Engineer: The target is a phage gp6-like head-tail connector protein from Elstera, possibly just one domain of it: MLTTLIPPTEEPLTVAEVADFLRLPVAEPPATEPEDAPLLAALITSARQVCEQAIRRRLLPQTLGLTVDELLDVQRLPCGPIRAVLAVEQRDASGGITLIPTSRYIVSGTRIAAINRWPAPLIPIGAFRVIYETGIADTPADVPAALKQGMLMLIAHWYERREAVPDETVQPLPFGVAALWHPYRMFRL

The starting binder is a nanobody: DVQLVESGGGLVQAGGSLRVSCAASGRTSSVAVMGWFRQAPGKEREFVAAIVLYSGGTYYADSVKGRFTISRDSAKNTVYLQMNSLKPEDTAVYYCAALRVYEPDEVAKPEAYDYWGQGTQVTVSS

Modelled complex:
């Protein structure tokens, strides 16, 4: 099970950038943001999450936790590459957590490997959690333009149809968005 | 790189309270632990408190346990130290520090920390 433990502190797009793309009126003083700013912020977050799911990567620096029943001797971590591993946790039957020392493993690319095998699981479910940092870009400016363009197109699509995105189903991406994102996909799970 | 900036230091009477804070900026998602250390004149830098940012787990030196509380903001890039029942012995420069990899045996060791702030003066008068 993959969880976001510390979300990114920035989004790949600003409300102003989206408002400009949509050709919305400039905010009039004393206001510093467009009238639809809360809606645009929500659409930005949704578009980022859709992009991240489509490419199987995270765009900006954030901390993930991968909970597993056992660690493979060479364990692949989803949503690579790995920027850093912050901790490797082992849980016992009492809910106690012991950290596996950094001397017991090595990290490269999308993988973490035990030097001399991982400890045996102490419980059958959720026995280990790897805490790691990922993100393909360091800052919003470093997010590839093709990814941003696809997110802008998706936001425009939703904005024009403000009731169009059903919560319970995966919508087909607008024409051309998948092609913009395809080169950035992680092909293995 | 991570930059740490302390604030909130000052002069307080014995028995009083003070809150210091540390704002982290830069690549803060790479930090597992943030901690407070202090250094009184003529003494070695000593551990005060630490918090594991992703879990909220806390550590305290015996000399401050029950009087000081460490906490974090919702974004987990600012850490607070609430200091109650202050004594003249608590007078020191308080330093914020950040540790990239969480290991319980390293949390209280100043030499293990990767990033340091410039410190904020706390003075407790009798």
């Amino acid at each position: 099970m993959l969880t976001t433990l510390i979300p990114p502190t920035e989004e790949p797009l600003t409300v102003a950038e989206v408002a400009d793309f949509l050709r919305l009126p400039v905010a009039e003083p004393p206001a510093t943001e467009p009238e639809d700013a809360p809606l645009l912020a929500a659409l930005i977050t949704s578009a980022r999450q859709v992009c991240e799911q489509a490419i199987r990567r995270r765009l900006l620096p954030q901390t993930l936790g991968l909970t597993v029943d056992e660690l493979l001797d060479v364990q692949r971590l989803p949503c690579g590459p790995i920027r850093a591993v912050l901790a490797v946790e082992q849980r016992d039957a009492s809910g106690g957590i012991t950290l596996i020392p950094t001397s017991r493993y090595i990290v490269s690319g999308t993988r973490i490997a035990a030097i001399n095998r991982w400890p045996a699981p102490l419980i059958p479910i959720g026995a280990f959690r790897v805490i790691y940092e990922t993100g393909i870009a360091d800052t919003p400016a470093d997010v590839p333009a093709a990814l941003k363009q696809g997110m802008l197109m998706l936001i425009a699509h939703w904005y024009e149809r403000r009731e169009a995105v059903p919560d319970e189903t995966v919508q087909p991406l607008p024409f051309g968005v998948a092609a913009l994102w395809h080169p950035y996909r992680m092909f293995r799970l | 790189d991570v930059q740490l900036v302390e604030s909130g230091g000052g002069l307080v009477q014995a028995g009083g309270s003070l809150r210091v804070s540390c704002a982290a900026s830069g690549r803060t998602s790479s930090v597992a632990v943030m901690g407070w250390f202090r250094q009184a004149p003529g003494k070695e830098r000593e551990f005060v408190a630490a918090i594991v940012l992703y879990s909220g787990g806390t550590y305290y030196a015996d000399s401050v346990k029950g009087r000081f509380t460490i906490s974090r903001d919702s974004a987990k890039n600012t850490v607070y130290l609430q200091m109650n029942s202050l004594k003249p012995e608590d007078t020191a420069v308080y330093y914020c520090a950040a540790l990239r990899v969480y290991e319980p045996d390293e949390v209280a060791k100043p030499e293990a920390y990767d990033y340091w702030g410039q410190g904020t003066q706390v003075t407790v008068s009798s």

How does it sit?

Analyst: Every structure and outcome here is a computed prediction, not a laboratory measurement. Numbering is sequential along each chain, and residues are the binder's unless I assign them to the target.

In CDR1, R27 forms a salt bridge with target E133, S29 nestles against target P61, Q62 and E133, and A32 rests on target L86. In CDR2, Y54 lies across target L5, I6, A87, E89 and I131. Framework K76 meets target L5 and I6. In CDR3, Y102 pairs backbones with target L86, Y102 and P104 lean on target L99, and V101 and E103 reach target T102.

Engineer: Hypothetically, would R100->M make binding worse or better?

Analyst: Far worse, in the prediction. R100 in CDR3 only grazes target L86, yet with methionine the binder has no reliable placement. That faint contact does not explain the loss.

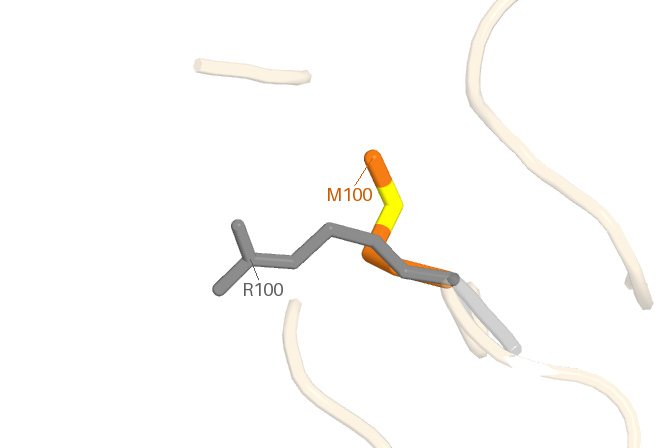
R100->M is laid onto the earlier pose, with the old side chain gray, the new orange, and no target residue near enough to appear in blue. Each close-up shows one of several predicted models, with close polar atoms joined by dashes; the description keeps to bonds found in a majority of the models.

Engineer: Does R100->Y impair predicted binding?

Analyst: Yes, severely. Again no dependable pose emerges. Since neither a flexible hydrophobe nor an aromatic ring substitutes, I infer that arginine's charge or shape may support the loop.

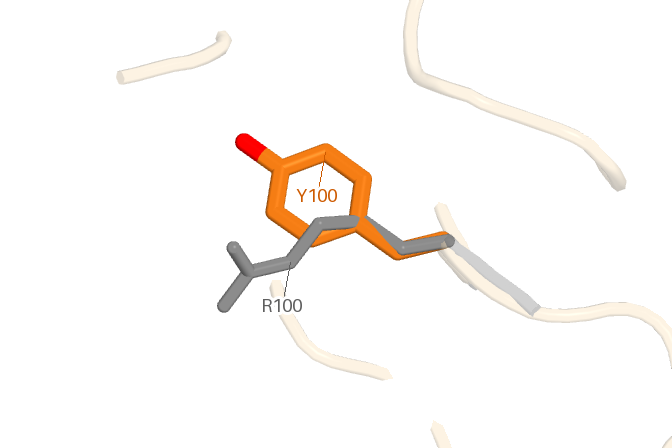
R100->Y is shown with no target residue close enough to draw.

Engineer: Should I expect T28->I to leave binding intact, or change it?

Analyst: Expect it to stay about the same. T28 in CDR1 has no stable target contact, and isoleucine merely brushes target T9, while K76 loses its hold on target L5 and I6. The starting design remains the current lead.

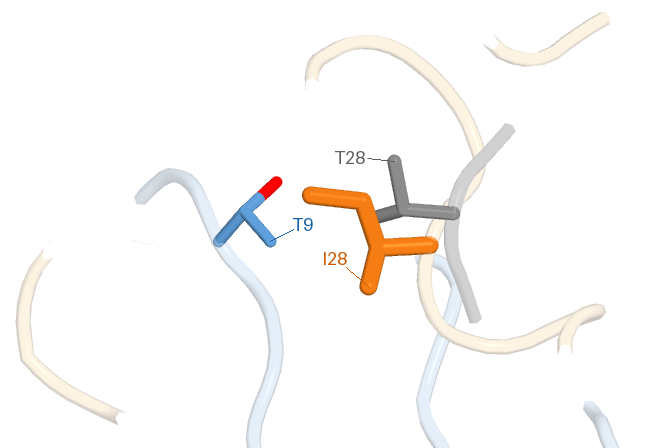
T28->I is shown with target T9.

Engineer: Should I prioritize L53->Y when choosing binders to make?

Analyst: Not at this step; predicted binding falls. Leucine in this CDR2 position skims target I6, and tyrosine settles against it. However, Y54 loses its packing with target A87 and E89, and K76 its hydrogen bond to the target L5 backbone. The larger ring may gain its contact at its neighbor's expense.

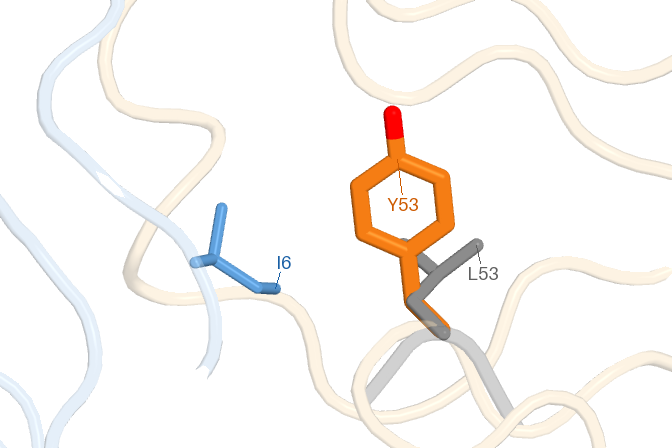
L53->Y is shown with target I6.

Engineer: Would S29->L make binding worse or better?

Analyst: Much worse, as modelled. Besides fitting closely, serine hydrogen-bonds to target E133 and, through its backbone, to target T63. Leucine keeps only a glancing touch on target E133. S30 picks up a hydrogen bond to that glutamate, but R27's salt bridge and K76's contacts disappear. The site seems to need something small and polar.

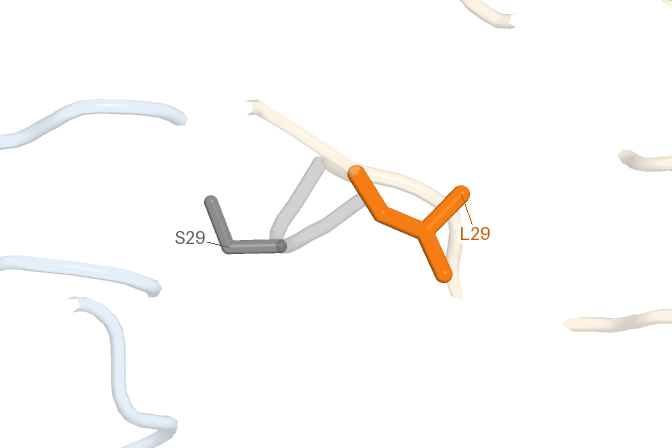
S29->L is shown with the old binder laid onto the new pose and no target residue within drawing range.

Engineer: Does A32->D impair binding?

Analyst: Yes, predicted binding drops sharply. Alanine's methyl group sits on target L86, whereas the aspartate variant cannot be placed with confidence. Burying a charge against leucine is probably costly.

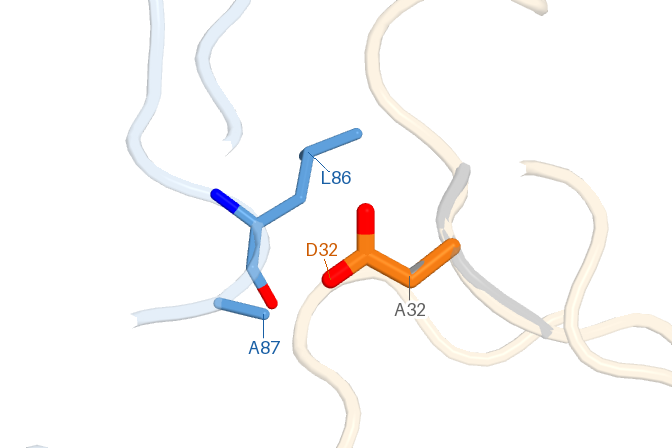
A32->D is laid onto the earlier pose, beside target L86 and A87.

Engineer: Should I expect L53->E to preserve binding, or change it?

Analyst: Expect a large change for the worse. Leucine's light contact with target I6 gives way to an uncertain pose. A carboxylate may be poorly tolerated beside that hydrophobic side chain.

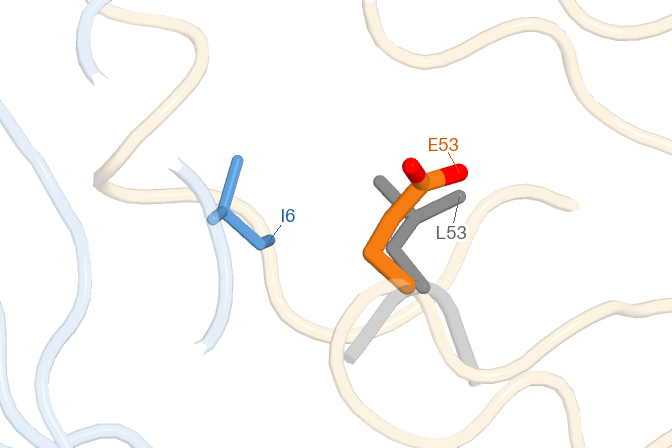
L53->E is shown with target I6.

Engineer: Does A32->L deserve priority?

Analyst: No; computed binding falls steeply. Leucine keeps the contact with target L86 and adds target I131. New salt bridges also link R27 to target D138 and R100 to target E133. But S30 replaces S29 in packing against target E133, Y54 leaves target A87, and K76 loses its hydrogen bond. I suspect the bulk shifts the binder, so new contacts need not mean a better fit.

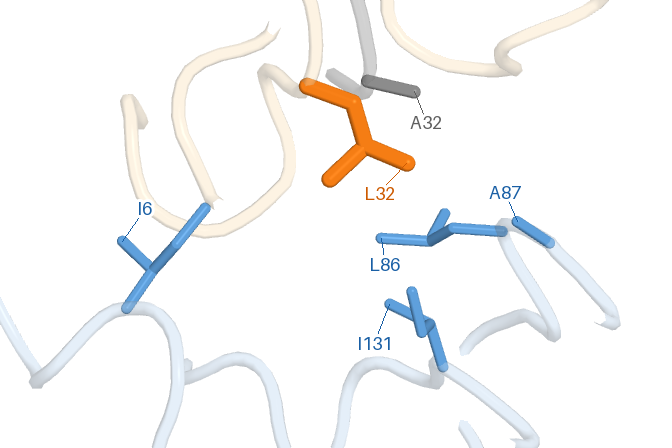
A32->L is shown with target I6, L86, A87 and I131.

Engineer: Hypothetically, would R27->K weaken binding or strengthen it?

Analyst: It is predicted to weaken it greatly. Arginine bridges to target E133 and hydrogen-bonds to the backbone of target R83, despite that residue's like charge. Lysine loses those interactions but stays near the positive charge. Arginine's reach and broad hydrogen-bonding head apparently matter beyond charge alone.

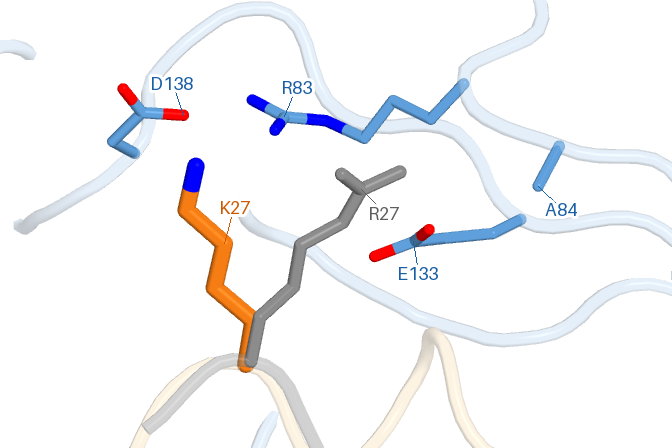
R27->K is shown with target R83, A84, E133 and D138.

Engineer: Does Y102->F impair binding?

Analyst: No, it improves predicted binding, and this variant becomes the current lead. Phenylalanine keeps both the backbone hydrogen bond with target L86 and the packing against target L99. The unchanged contacts do not explain the gain, though shedding a hydroxyl may suit these leucines.

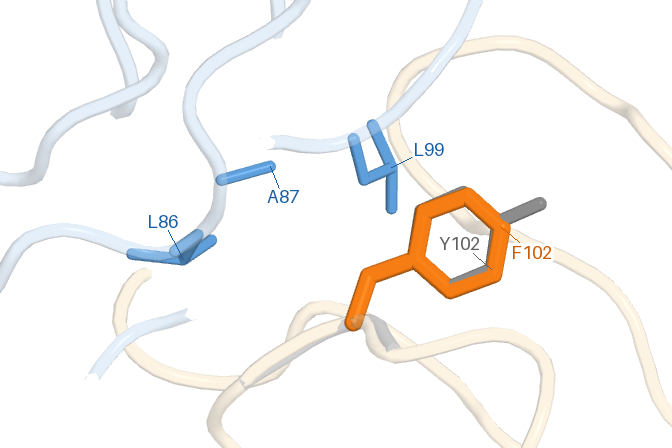
Y102->F is shown with target L86, A87 and L99.

Engineer: Should I expect adding V107->L to leave binding intact, or change it?

Analyst: Expect a change for the better. Neither residue at this CDR3 position makes lasting contact with the target, so the effect may be indirect, perhaps through the loop's own packing. The current lead now carries Y102->F + V107->L.

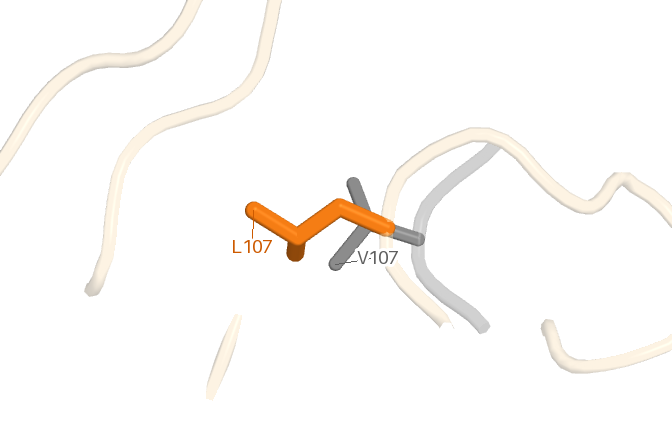
V107->L is shown with no target residue near enough to draw.

Engineer: Should I prioritize V31->A?

Analyst: No; modelled binding falls far below the current lead's. Valine in CDR1 lightly touches target I6 and L86, and alanine reaches only the latter. S30 gains a backbone hydrogen bond to target E133, but E103 and P104 lose packing against target T102 and P101, respectively. Valine's bulk may help seat CDR3 as well as its own loop.

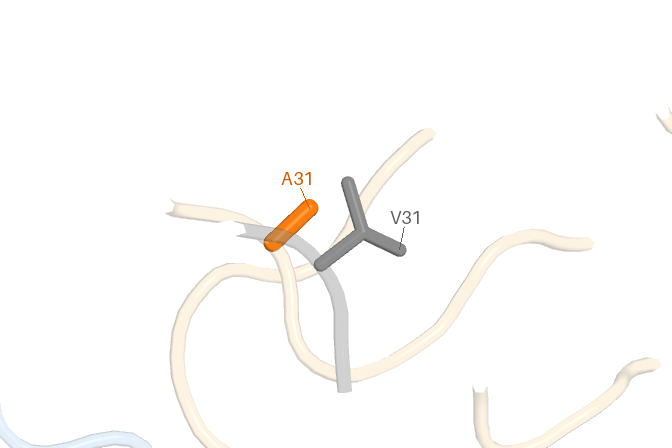
V31->A is shown with no target residue within drawing range.

Engineer: Would S29->D make binding worse or better?

Analyst: Far worse, by the prediction. Serine hydrogen-bonds to target E133, while aspartate yields no trustworthy pose, plausibly because the negative charges repel. Together with the leucine result, that points to a small, neutral hydrogen-bond donor.

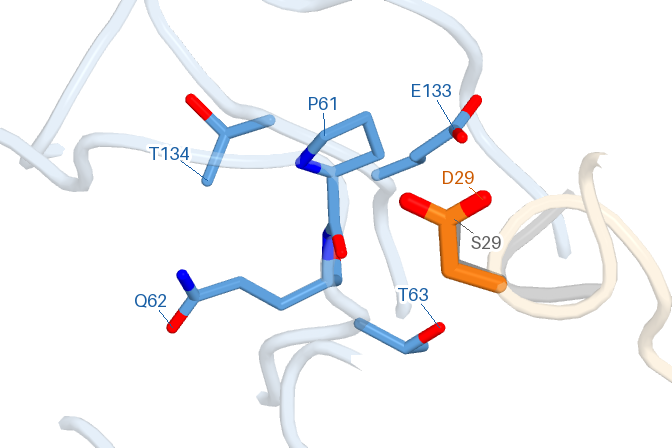
S29->D is laid onto the earlier pose, beside target P61, Q62, T63, E133 and T134.

Engineer: Does T28->I impair binding when added to the current lead?

Analyst: No, predicted binding improves, and the mutation is carried forward. Here threonine grazes target T9, while isoleucine has no persistent target contact. Over in CDR3, E103 gains a hydrogen bond to the target T102 backbone, so any benefit looks indirect. The same mutation is neutral in the starting design, which suggests that context matters.

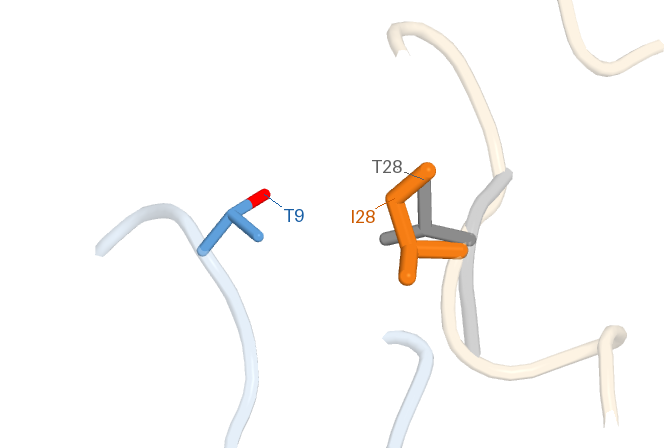
T28->I is shown beside target T9.

Engineer: Should I expect L53->Y to leave the current lead's binding intact, or change it?

Analyst: Expect it to stay about intact, so the current lead keeps leucine. Tyrosine again turns a faint touch on target I6 into real packing, now without losses elsewhere. That may explain why the earlier penalty disappears, but the closer contact brings no clear gain.

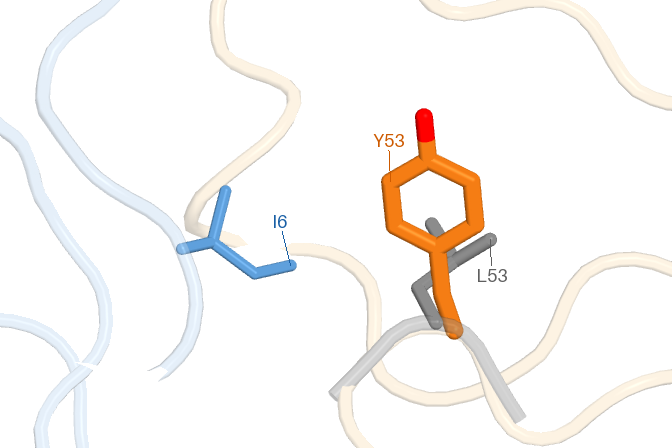
L53->Y is shown beside target I6.

Engineer: Which design comes out best overall?

Analyst: The one with T28->I + Y102->F + V107->L, predicted to bind far better than the start, with a confidently modelled interface: DVQLVESGGGLVQAGGSLRVSCAASGRISSVAVMGWFRQAPGKEREFVAAIVLYSGGTYYADSVKGRFTISRDSAKNTVYLQMNSLKPEDTAVYYCAALRVFEPDELAKPEAYDYWGQGTQVTVSS

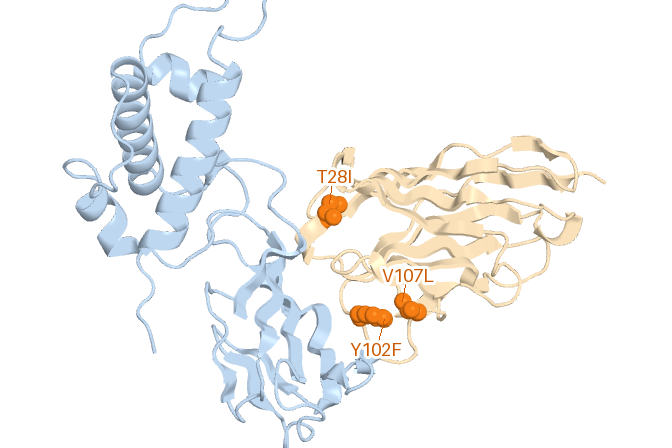
The whole final complex shows the target in pale blue, the binder in pale orange, and the side chains that differ from the start as orange spheres.

Engineer: So what does this target want from a binder?

Analyst: The predictions favor arginine at 27 and a small, neutral serine at 29, both engaging target E133. They retain the tyrosine at 54, untested by mutation, which spreads across the target's strands and hydrogen-bonds to target E89. At 102 they prefer phenylalanine, with its backbone paired to target L86 and its ring against target L99. Alongside it, E103 hydrogen-bonds to target T102, and P104 rests on target L99 and P101.

Around that core, they favor a small alanine at 32, valine at 31, leucine at 53 and arginine at 100, plus isoleucine at 28 and leucine at 107 in combination with F102. They disfavor acidic residues at 29, 32 and 53, extra bulk at 29 and 32, lysine at 27, and trimming 31. Positions with little target contact also call for care, since changes there can move predicted binding in either direction.